A minibinder against a sheet edge of UDP-glucuronate decarboxylase

The binder covers a patch of bacterial UDP-glucuronate decarboxylase made of the edge of a beta sheet and its adjoining loops. Valines and leucines give this surface a nonpolar part, while arginines, acidic residues and exposed backbone offer polar partners.

Target sequence: MGFERAVVTGGAGFLGSHVCEALLRRGTRVVCVDDFRTGSVDNLPDDPRLGVVTEDVAKPLDLLGNVDLVMHLACPASPLDYLRTPVDTLKTGGFGTLHALELARRKDARIVIASTSEVYGDPLEHPQRETYWGNVNPIGPRSVYDEAKRFGEALTCAFRREYGTDAGIVRIFNTYGARMRPDDGRMIPTFVRQARAGEPLTVHGDGTQTRSLCHVDDLVRGLLSMADCDHAGPVNLGNPEEVTVLEVARKVVELTGSTSTIEHVDAMTDDPRRRRPDISRARELLGWQPEISLDEGLRRSFDRHLVG

Starting binder, 70 residues: MSDEEIEREVLRELARIFGLDDTSLLERLMREGLMEVDIVVNSDGILFILAILKTEDGKWIRVQEFERPL

Structure prediction before any mutation:
Amino acid sequence: MGFERAVVTGGAGFLGSHVCEALLRRGTRVVCVDDFRTGSVDNLPDDPRLGVVTEDVAKPLDLLGNVDLVMHLACPASPLDYLRTPVDTLKTGGFGTLHALELARRKDARIVIASTSEVYGDPLEHPQRETYWGNVNPIGPRSVYDEAKRFGEALTCAFRREYGTDAGIVRIFNTYGARMRPDDGRMIPTFVRQARAGEPLTVHGDGTQTRSLCHVDDLVRGLLSMADCDHAGPVNLGNPEEVTVLEVARKVVELTGSTSTIEHVDAMTDDPRRRRPDISRARELLGWQPEISLDEGLRRSFDRHLVG
Amino acid sequence: MSDEEIEREVLRELARIFGLDDTSLLERLMREGLMEVDIVVNSDGILFILAILKTEDGKWIRVQEFERPL
């Protein structure tokens, strides 16, 4: 038997809500902790074994009784949020990770820390292996999110080393699926919104640039595999396959049945930082790799109301 | 307050809500694995309580969910 009782921070968000569902399907009681700044009660299943706690993860939290798993998925903020309130973002990311590790320590629980491919920064290697230290501007515009995650990794390692805390780190790459916010700003939610509205899908340049996109159902399987073991990581979780932006746009039009056209607009002046995982460690340690094609992933996303 | 004291106070409140004379039925259901009560205390001393009951067909149902100060 797996876990009896889990805490999921950020459990009402995109990724967290899918993790809550997956744990509940396994028979695990789940406590969702979320401040609902970006999370939504609409993302949560109506399951009697799901408890919902409104709380800022930057503040301490205590649970009576046993906890044998902590899934620390609470994210410091969207880009809009961390640009507007950077000090609060650092407090949430830093103190949130500290309090999750302290809870796991007090409860003698396994903890999984959701880190990010952003720790690789503007990488000088392609694909990125977990042994790469990153190329990150520590005081740039995005530093609060990047440094919160990098601090969280360092803190996790310190808890393992000093206290023997059973902690694992995953580095999550680009993920898509149902329950992404309508104003998320990423390619797939934008294309889906445009297609449903009958608007042209806006493709920058000729659309031959590529993205590495992992469906959320694959990612959740990877997160649970990391929970089910005692490995420390870090472990990259993502899809090493690349698809062109144009391929994605065409597939969205096809699957929505939209009359939308594809409109090529000015190429972006900067090539977005491309992060493609090397997943050798996930294969070796977790027996994990993505299994969901773009076609199937998009189909699942429409069936589950990708943008809301 | 100790965790035991908090749990006893929550069980007394649940018994009152359910119209029971004391907590003995709830305690028995919990011992038999037919009832579970989750209690979370936040930084402001607010309790979040979820009580679930296992029906005869093996399904769980939510029988009470509320917040209260410690």
């Amino acid at each position: 038997m797996g876990f009896e009782r889990a805490v999921v921070t950020g459990g009402a968000g995109f990724l967290g809500s899918h993790v809550c569902e997956a744990l509940l399907r396994r028979g695990t009681r789940v406590v969702c902790v979320d401040d609902f700044r970006t999370g939504s009660v609409d993302n949560l299943p109506d399951d009697p074994r799901l408890g919902v706690v409104t709380e800022d993860v930057a503040k301490p939290l205590d649970l009576l009784g046993n906890v044998d798993l902590v899934m620390h998925l609470a994210c410091p903020a969207s880009p809009l949020d961390y640009l507007r309130t950077p000090v609060d973002t650092l407090k949430t990311g830093g103190f949130g990770t500290l309090h999750a590790l302290e809870l796991a320590r007090r409860k003698d629980a396994r903890i999984v820390i959701a880190s990010t491919s952003e720790v690789y920064g503007d990488p000088l290697e392609h694909p990125q292996r977990e042994t790469y230290w990153g190329n990150v501007n520590p005081i740039g515009p995005r530093s609060v999110y990047d440094e919160a995650k990098r601090f969280g990794e360092a803190l996790t390692c310190a808890f393992r080393r000093e206290y023997g805390t059973d902690a694992g780190i995953v580095r999550i790459f680009n993920t898509y699926g149902a329950r992404m916010r309508p104003d998320d700003g990423r390619m797939i939610p934008t294309f889906v919104r445009q297609a449903r509205a009958g608007e042209p899908l806006t493709v920058h340049g000729d659309g031959t640039q590529t993205r590495s996109l992992c469906h959320v159902d694959d990612l959740v399987r990877g997160l649970l595999s990391m929970a089910d073991c005692d490995h420390a990581g870090p472990v990259n979780l993502g899809n090493p396959e690349e698809v062109t932006v144009l391929e994605v746009a065409r597939k969205v039009v096809e699957l929505t049945g939209s009359t939308s056209t594809i409109e090529h607009v000015d190429a972006m002046t900067d090539d977005p930082r491309r992060r493609r995982p090397d997943i050798s460690r996930a294969r070796e340690l977790l027996g994990w790799q993505p299994e969901i094609s773009l076609d199937e992933g998009l189909r699942r996303s429409f069936d589950r109301h990708l943008v809301g | 307050m100790s965790d035991e004291e908090i749990e006893r106070e929550v069980l007394r409140e649940l018994a009152r809500i359910f119209g029971l004379d004391d907590t003995s039925l709830l305690e028995r259901l919990m011992r038999e694995g037919l009832m579970e009560v989750d209690i979370v205390v936040n930084s402001d001393g607010i309790l979040f309580i979820l009580a679930i009951l296992k029906t005869e067909d093996g399904k769980w149902i939510r029988v009470q969910e509320f917040e209260r100060p410690l």

The binder's first strand pairs with the target through backbone hydrogen bonds from I39 and V41 to target L64 and D62. Binder V40 and F48 rest on target V53, binder E36 and D38 meet a cluster of arginines, and binder R62 reaches the target loop around P48. All structures and binding outcomes here are computed, and none has been tested by experiment. Each candidate is made from the best design so far, called the parent, and compared with it.

The first candidate carries N42T, S43A and D44E, and is predicted to bind better. T42 keeps the asparagine's contact with target E55 and adds target L61, which binder V40 lets go. A43 trades the serine's hydrogen bonding to target E55 for contact with target P60. E44 forms a salt bridge with target K59, where the shorter aspartate has no lasting partner. The gain cannot be divided among the changes, and all three are carried forward.

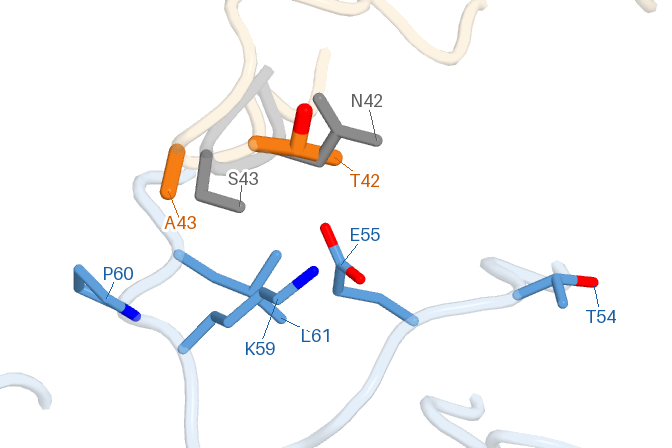
S43A and N42T near target E55, K59, P60 and L61, with old side chains gray, new ones orange and target residues blue. Here and below, any dashes link polar atoms that lie close in one sampled model; the description keeps to bonds found in a majority of the models.

With E7D, T42D and R62M, the design is predicted to bind far worse. It cannot be placed reliably on the target, so its contacts are unknown. Methionine cannot reproduce the arginine's salt bridge to target D46 or its hydrogen bond to the target D47 backbone, and D42 would bring an acid close to target E55. Either might contribute. The parent stays.

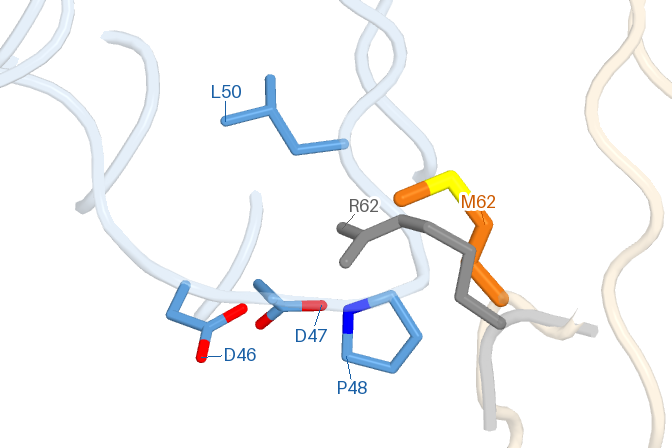
R62M, laid onto the parent's pose, beside target D46, D47, P48 and L50.

D38E alone leaves predicted binding about the same. Glutamate keeps the salt bridges to target R5 and R29 and also touches target V31. The flexible arginines apparently accommodate an acid of either length. D38 is retained.

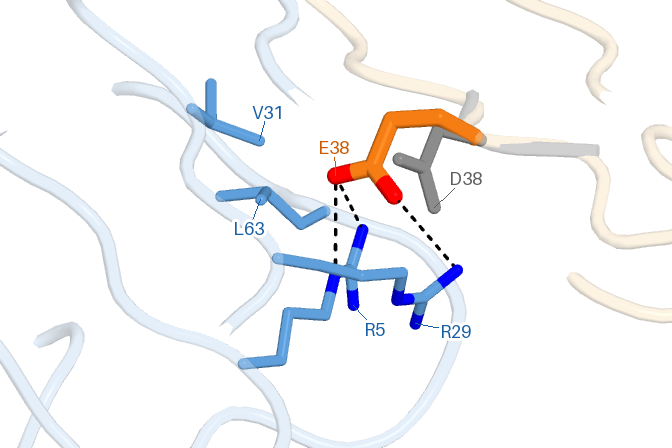
D38E among target R5, R29, V31 and L63.

The next candidate, F48E, is predicted to bind far worse. The phenyl ring lies against target V53, whereas glutamate only grazes target V52 and V53. Nearby, binder T42 and A43 lose their packing against the target. A charged group probably makes a poor cover for this nonpolar spot, and F48 stays.

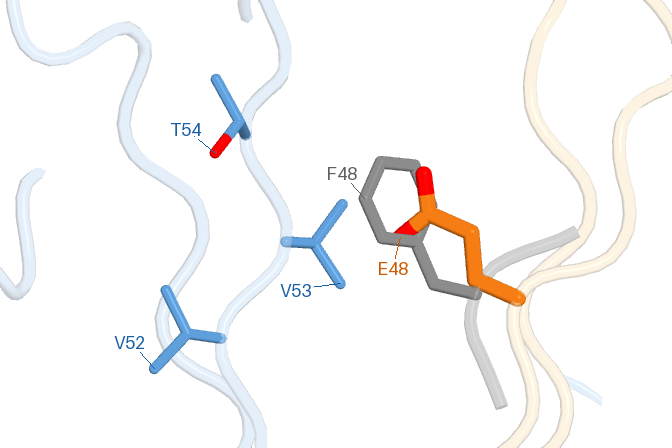
F48E beside target V52, V53 and T54.

Combining E36Q, V40L and I61R gives a candidate that is predicted to bind far worse. Q36 replaces the salt bridge to target R29 with a hydrogen bond. L40 keeps the valine's contacts with target V53 and L63 and takes over target L61 from binder T42, while binder position 61 hardly reaches the target in either form. These modest shifts do not explain so large a loss. None of the changes is kept.

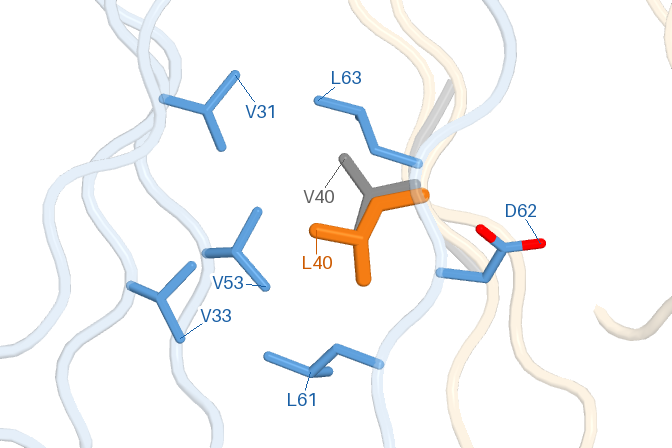
V40L with target V53, L61, L63 and their neighbours.

With E36F as its only change, the binder is predicted to bind better. Glutamate both lies against target R29 and pairs with its charge, whereas phenylalanine keeps only the packing. An aromatic face can associate favorably with an arginine and costs less to strip of water than a carboxylate, which may explain the gain. This candidate becomes the parent.

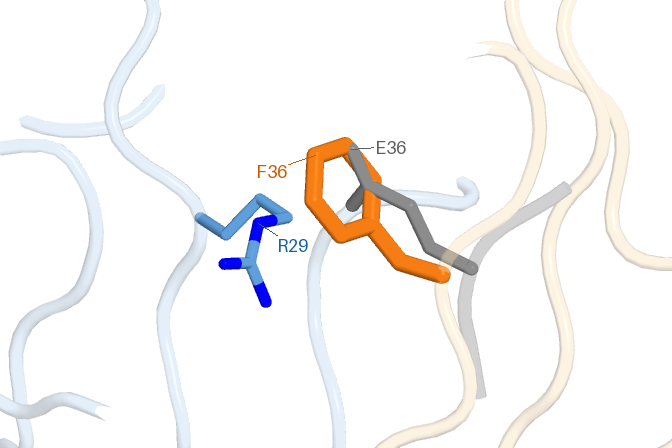
E36F next to target R29.

A candidate bearing F36Y, D38N and R62W is predicted to bind far worse. Tyrosine still rests on target R29, but N38 offers only a hydrogen bond to target R5 in place of the salt bridges to target R5 and R29. W62 merely brushes target P48, giving up the arginine's polar links to target D46 and D47. The lost polar contacts are the likely cause, and the parent stands.

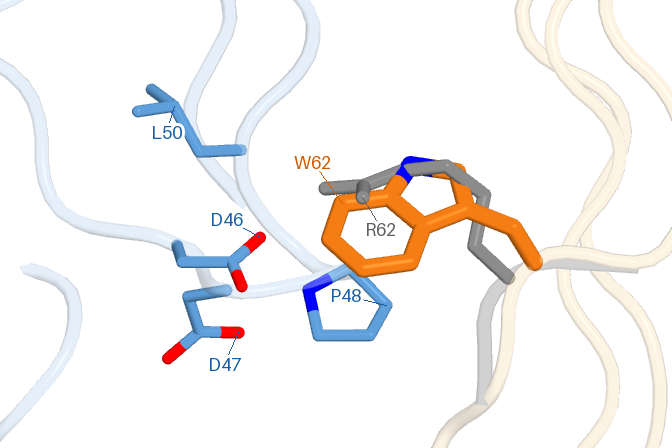
R62W beside target D46, D47, P48 and L50.

After I17M, the design is predicted to bind about as well as the parent. Neither side chain at this position in the first helix makes a lasting contact with the target, and the change is not adopted.

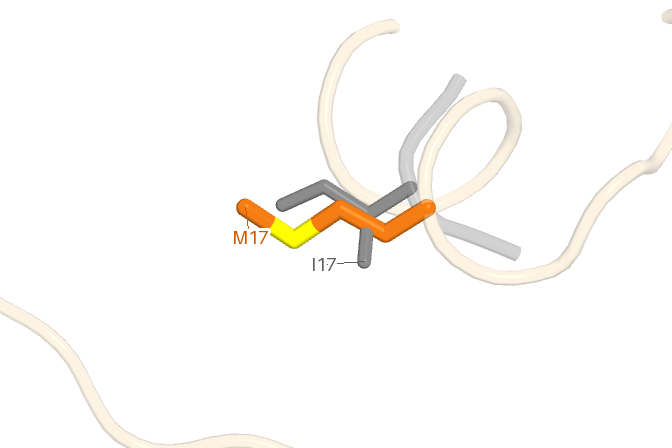
I17M, with no target residue near enough to be drawn.

Together, D21P, I49V and L50N yield a design that is predicted to bind better. Binder positions 21 and 49 have no steady hold on the target before or after. At binder position 50, in the second strand, leucine only skims the surface, but asparagine hydrogen bonds to the backbone of target P48. Binder R62 loses its salt bridge to target D46 and gains hydrogen bonds to the backbone of target P48 and L50. A better polar match to this loop plausibly helps, although the other two changes could act through the binder's own fold. All three pass into the new parent.

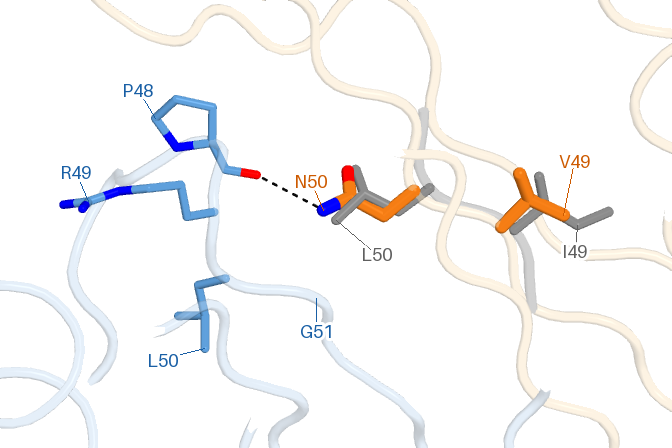
Binder changes L50N and I49V near target P48, R49, L50 and G51.

R62L, made alone, is predicted to bind far worse. The arginine lies on target P48 and hydrogen bonds to the backbone of target D47, P48 and L50. Leucine has no side-chain donor and scarcely reaches the proline, and the hydrogen bond from binder N50 disappears as well. R62 appears to secure this end of the interface, and it is kept.

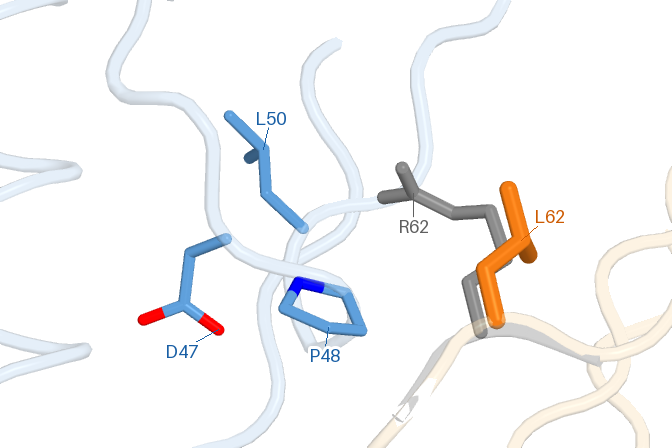
R62L facing target D47, P48 and L50.

The candidate with F36D, D38N and I61M is predicted to bind worse. In effect the acid moves along the strand: D36 now pairs with target R5 and R29, while N38 merely leans on target R5. M61 remains at the margin. Salt bridges from position 36 seem not to substitute for a ring there and an acid at 38, and the parent is unchanged.

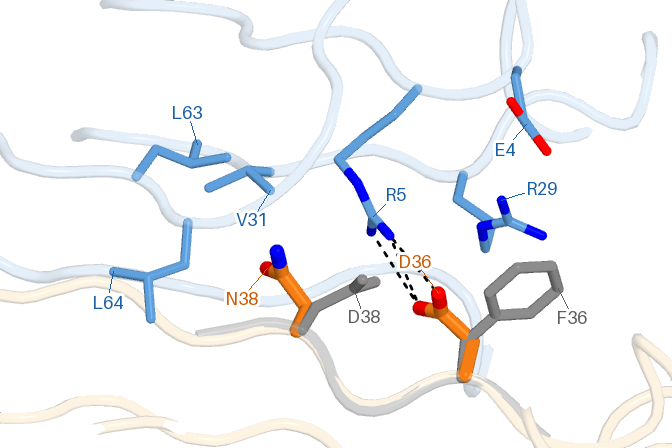
D38N and F36D near target E4, R5, R29 and V31.

When F36E, E44Y and N50W are made together, the design is predicted to bind far worse. E36 forms salt bridges with target R29 and R49, while Y44 touches target K59 without pairing with its charge. W50 lies on target G51 and V53 instead of bonding to the target P48 backbone, and binder R62 loses its bond to target D47. The new contacts apparently fail to repay those lost, and the candidate is set aside.

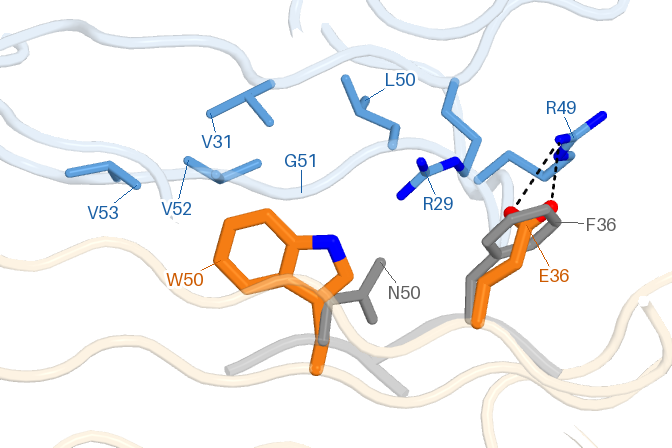
N50W and F36E with target R29, R49, G51 and V53.

Changing only the second strand, I52E is predicted to bind far worse. Like isoleucine, glutamate lies against target P48 and R49. It also forms a salt bridge with target R29, but binder D38 loses its own bridge to that arginine. The new acid may compete for an existing partner while placing charge where a nonpolar group fits better. I52 remains.

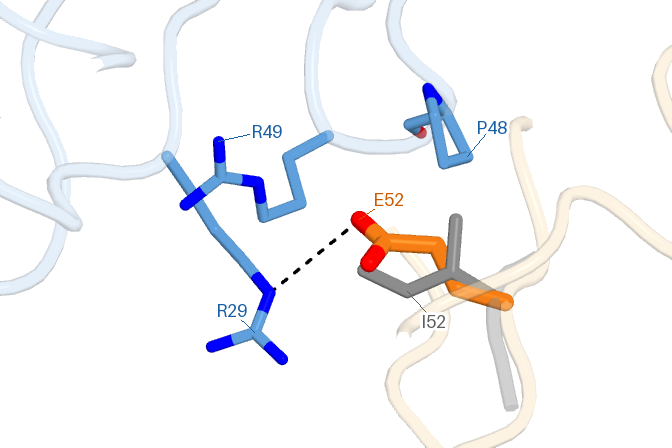
I52E beside target R29, P48 and R49.

E9S, F36D and E44D produce a candidate that is predicted to bind worse. Position 9 has no regular target contact either way. D36 exchanges the ring for a salt bridge to target R29, and D44 keeps the charge pairing with target K59 but no longer lies along it. Loss of the ring or of that packing could be responsible, and the changes are dropped.

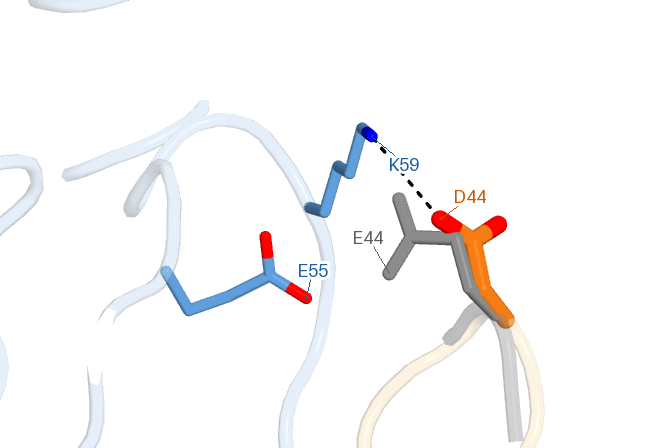
E44D near target E55 and K59.

With D3E, F36E and F48R, the binder is predicted to bind far worse. E3 stays on target L64 and adds a hydrogen bond to the target G65 backbone, and E36 pairs with target R29. R48 bonds to the backbone of target T54 but abandons the ring's packing on target V53 and T54, and binder T42 loses its contacts too. The resemblance to F48E suggests that losing this ring matters, though it is not isolated here. The parent is retained.

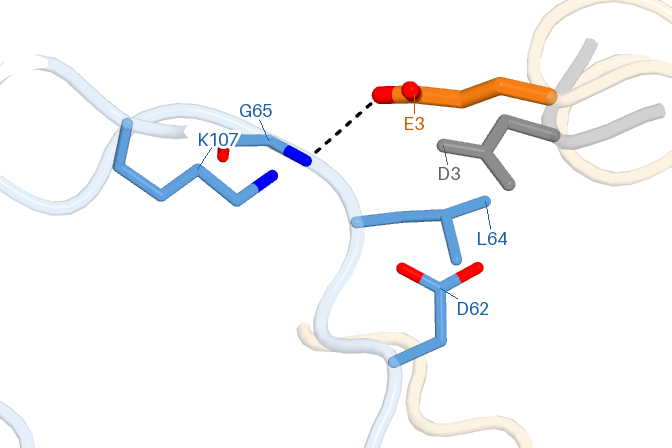
D3E with target D62, L64, G65 and K107.

The best design overall carries D21P, E36F, N42T, S43A, D44E, I49V and L50N. It is predicted to bind far better than the starting binder, and its interface is modelled with confidence.

Final sequence: MSDEEIEREVLRELARIFGLPDTSLLERLMREGLMFVDIVVTAEGILFVNAILKTEDGKWIRVQEFERPL

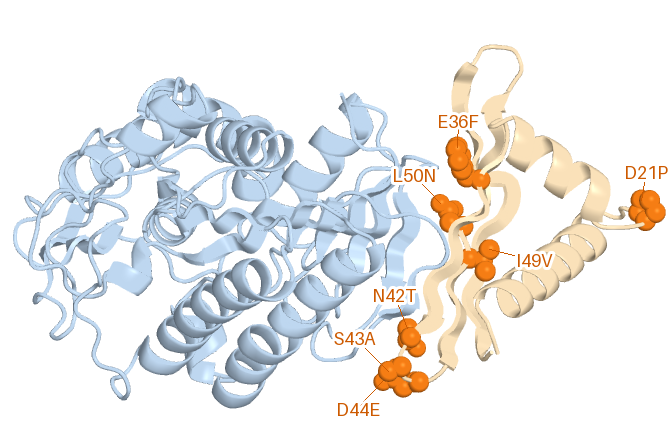
The final complex, with the target pale blue, the binder pale orange and side chains that differ from the start as orange spheres.

On this target, the predictions favor a binder strand that pairs with the sheet edge through the backbone of positions 39 and 41, with V40 and F48 covering the nonpolar surface around target V53. At the target's arginines they favor phenylalanine at binder position 36, an acid of either length at 38 and a nonpolar side chain at 52. The backbone of the target's P48 loop is best served by hydrogen-bond donors, above all arginine at binder position 62 and probably asparagine at 50. Binder T42, A43 and E44 are favored as a group beside target E55 to L61.

The predictions argue against charge at binder position 48, an acid at 52 and hydrophobic replacements for R62. Removing the acid at 38 is also suspect, though it is tried only alongside other changes. An added salt bridge is no assurance of better predicted binding here, particularly when it comes at the cost of a well-placed nonpolar side chain.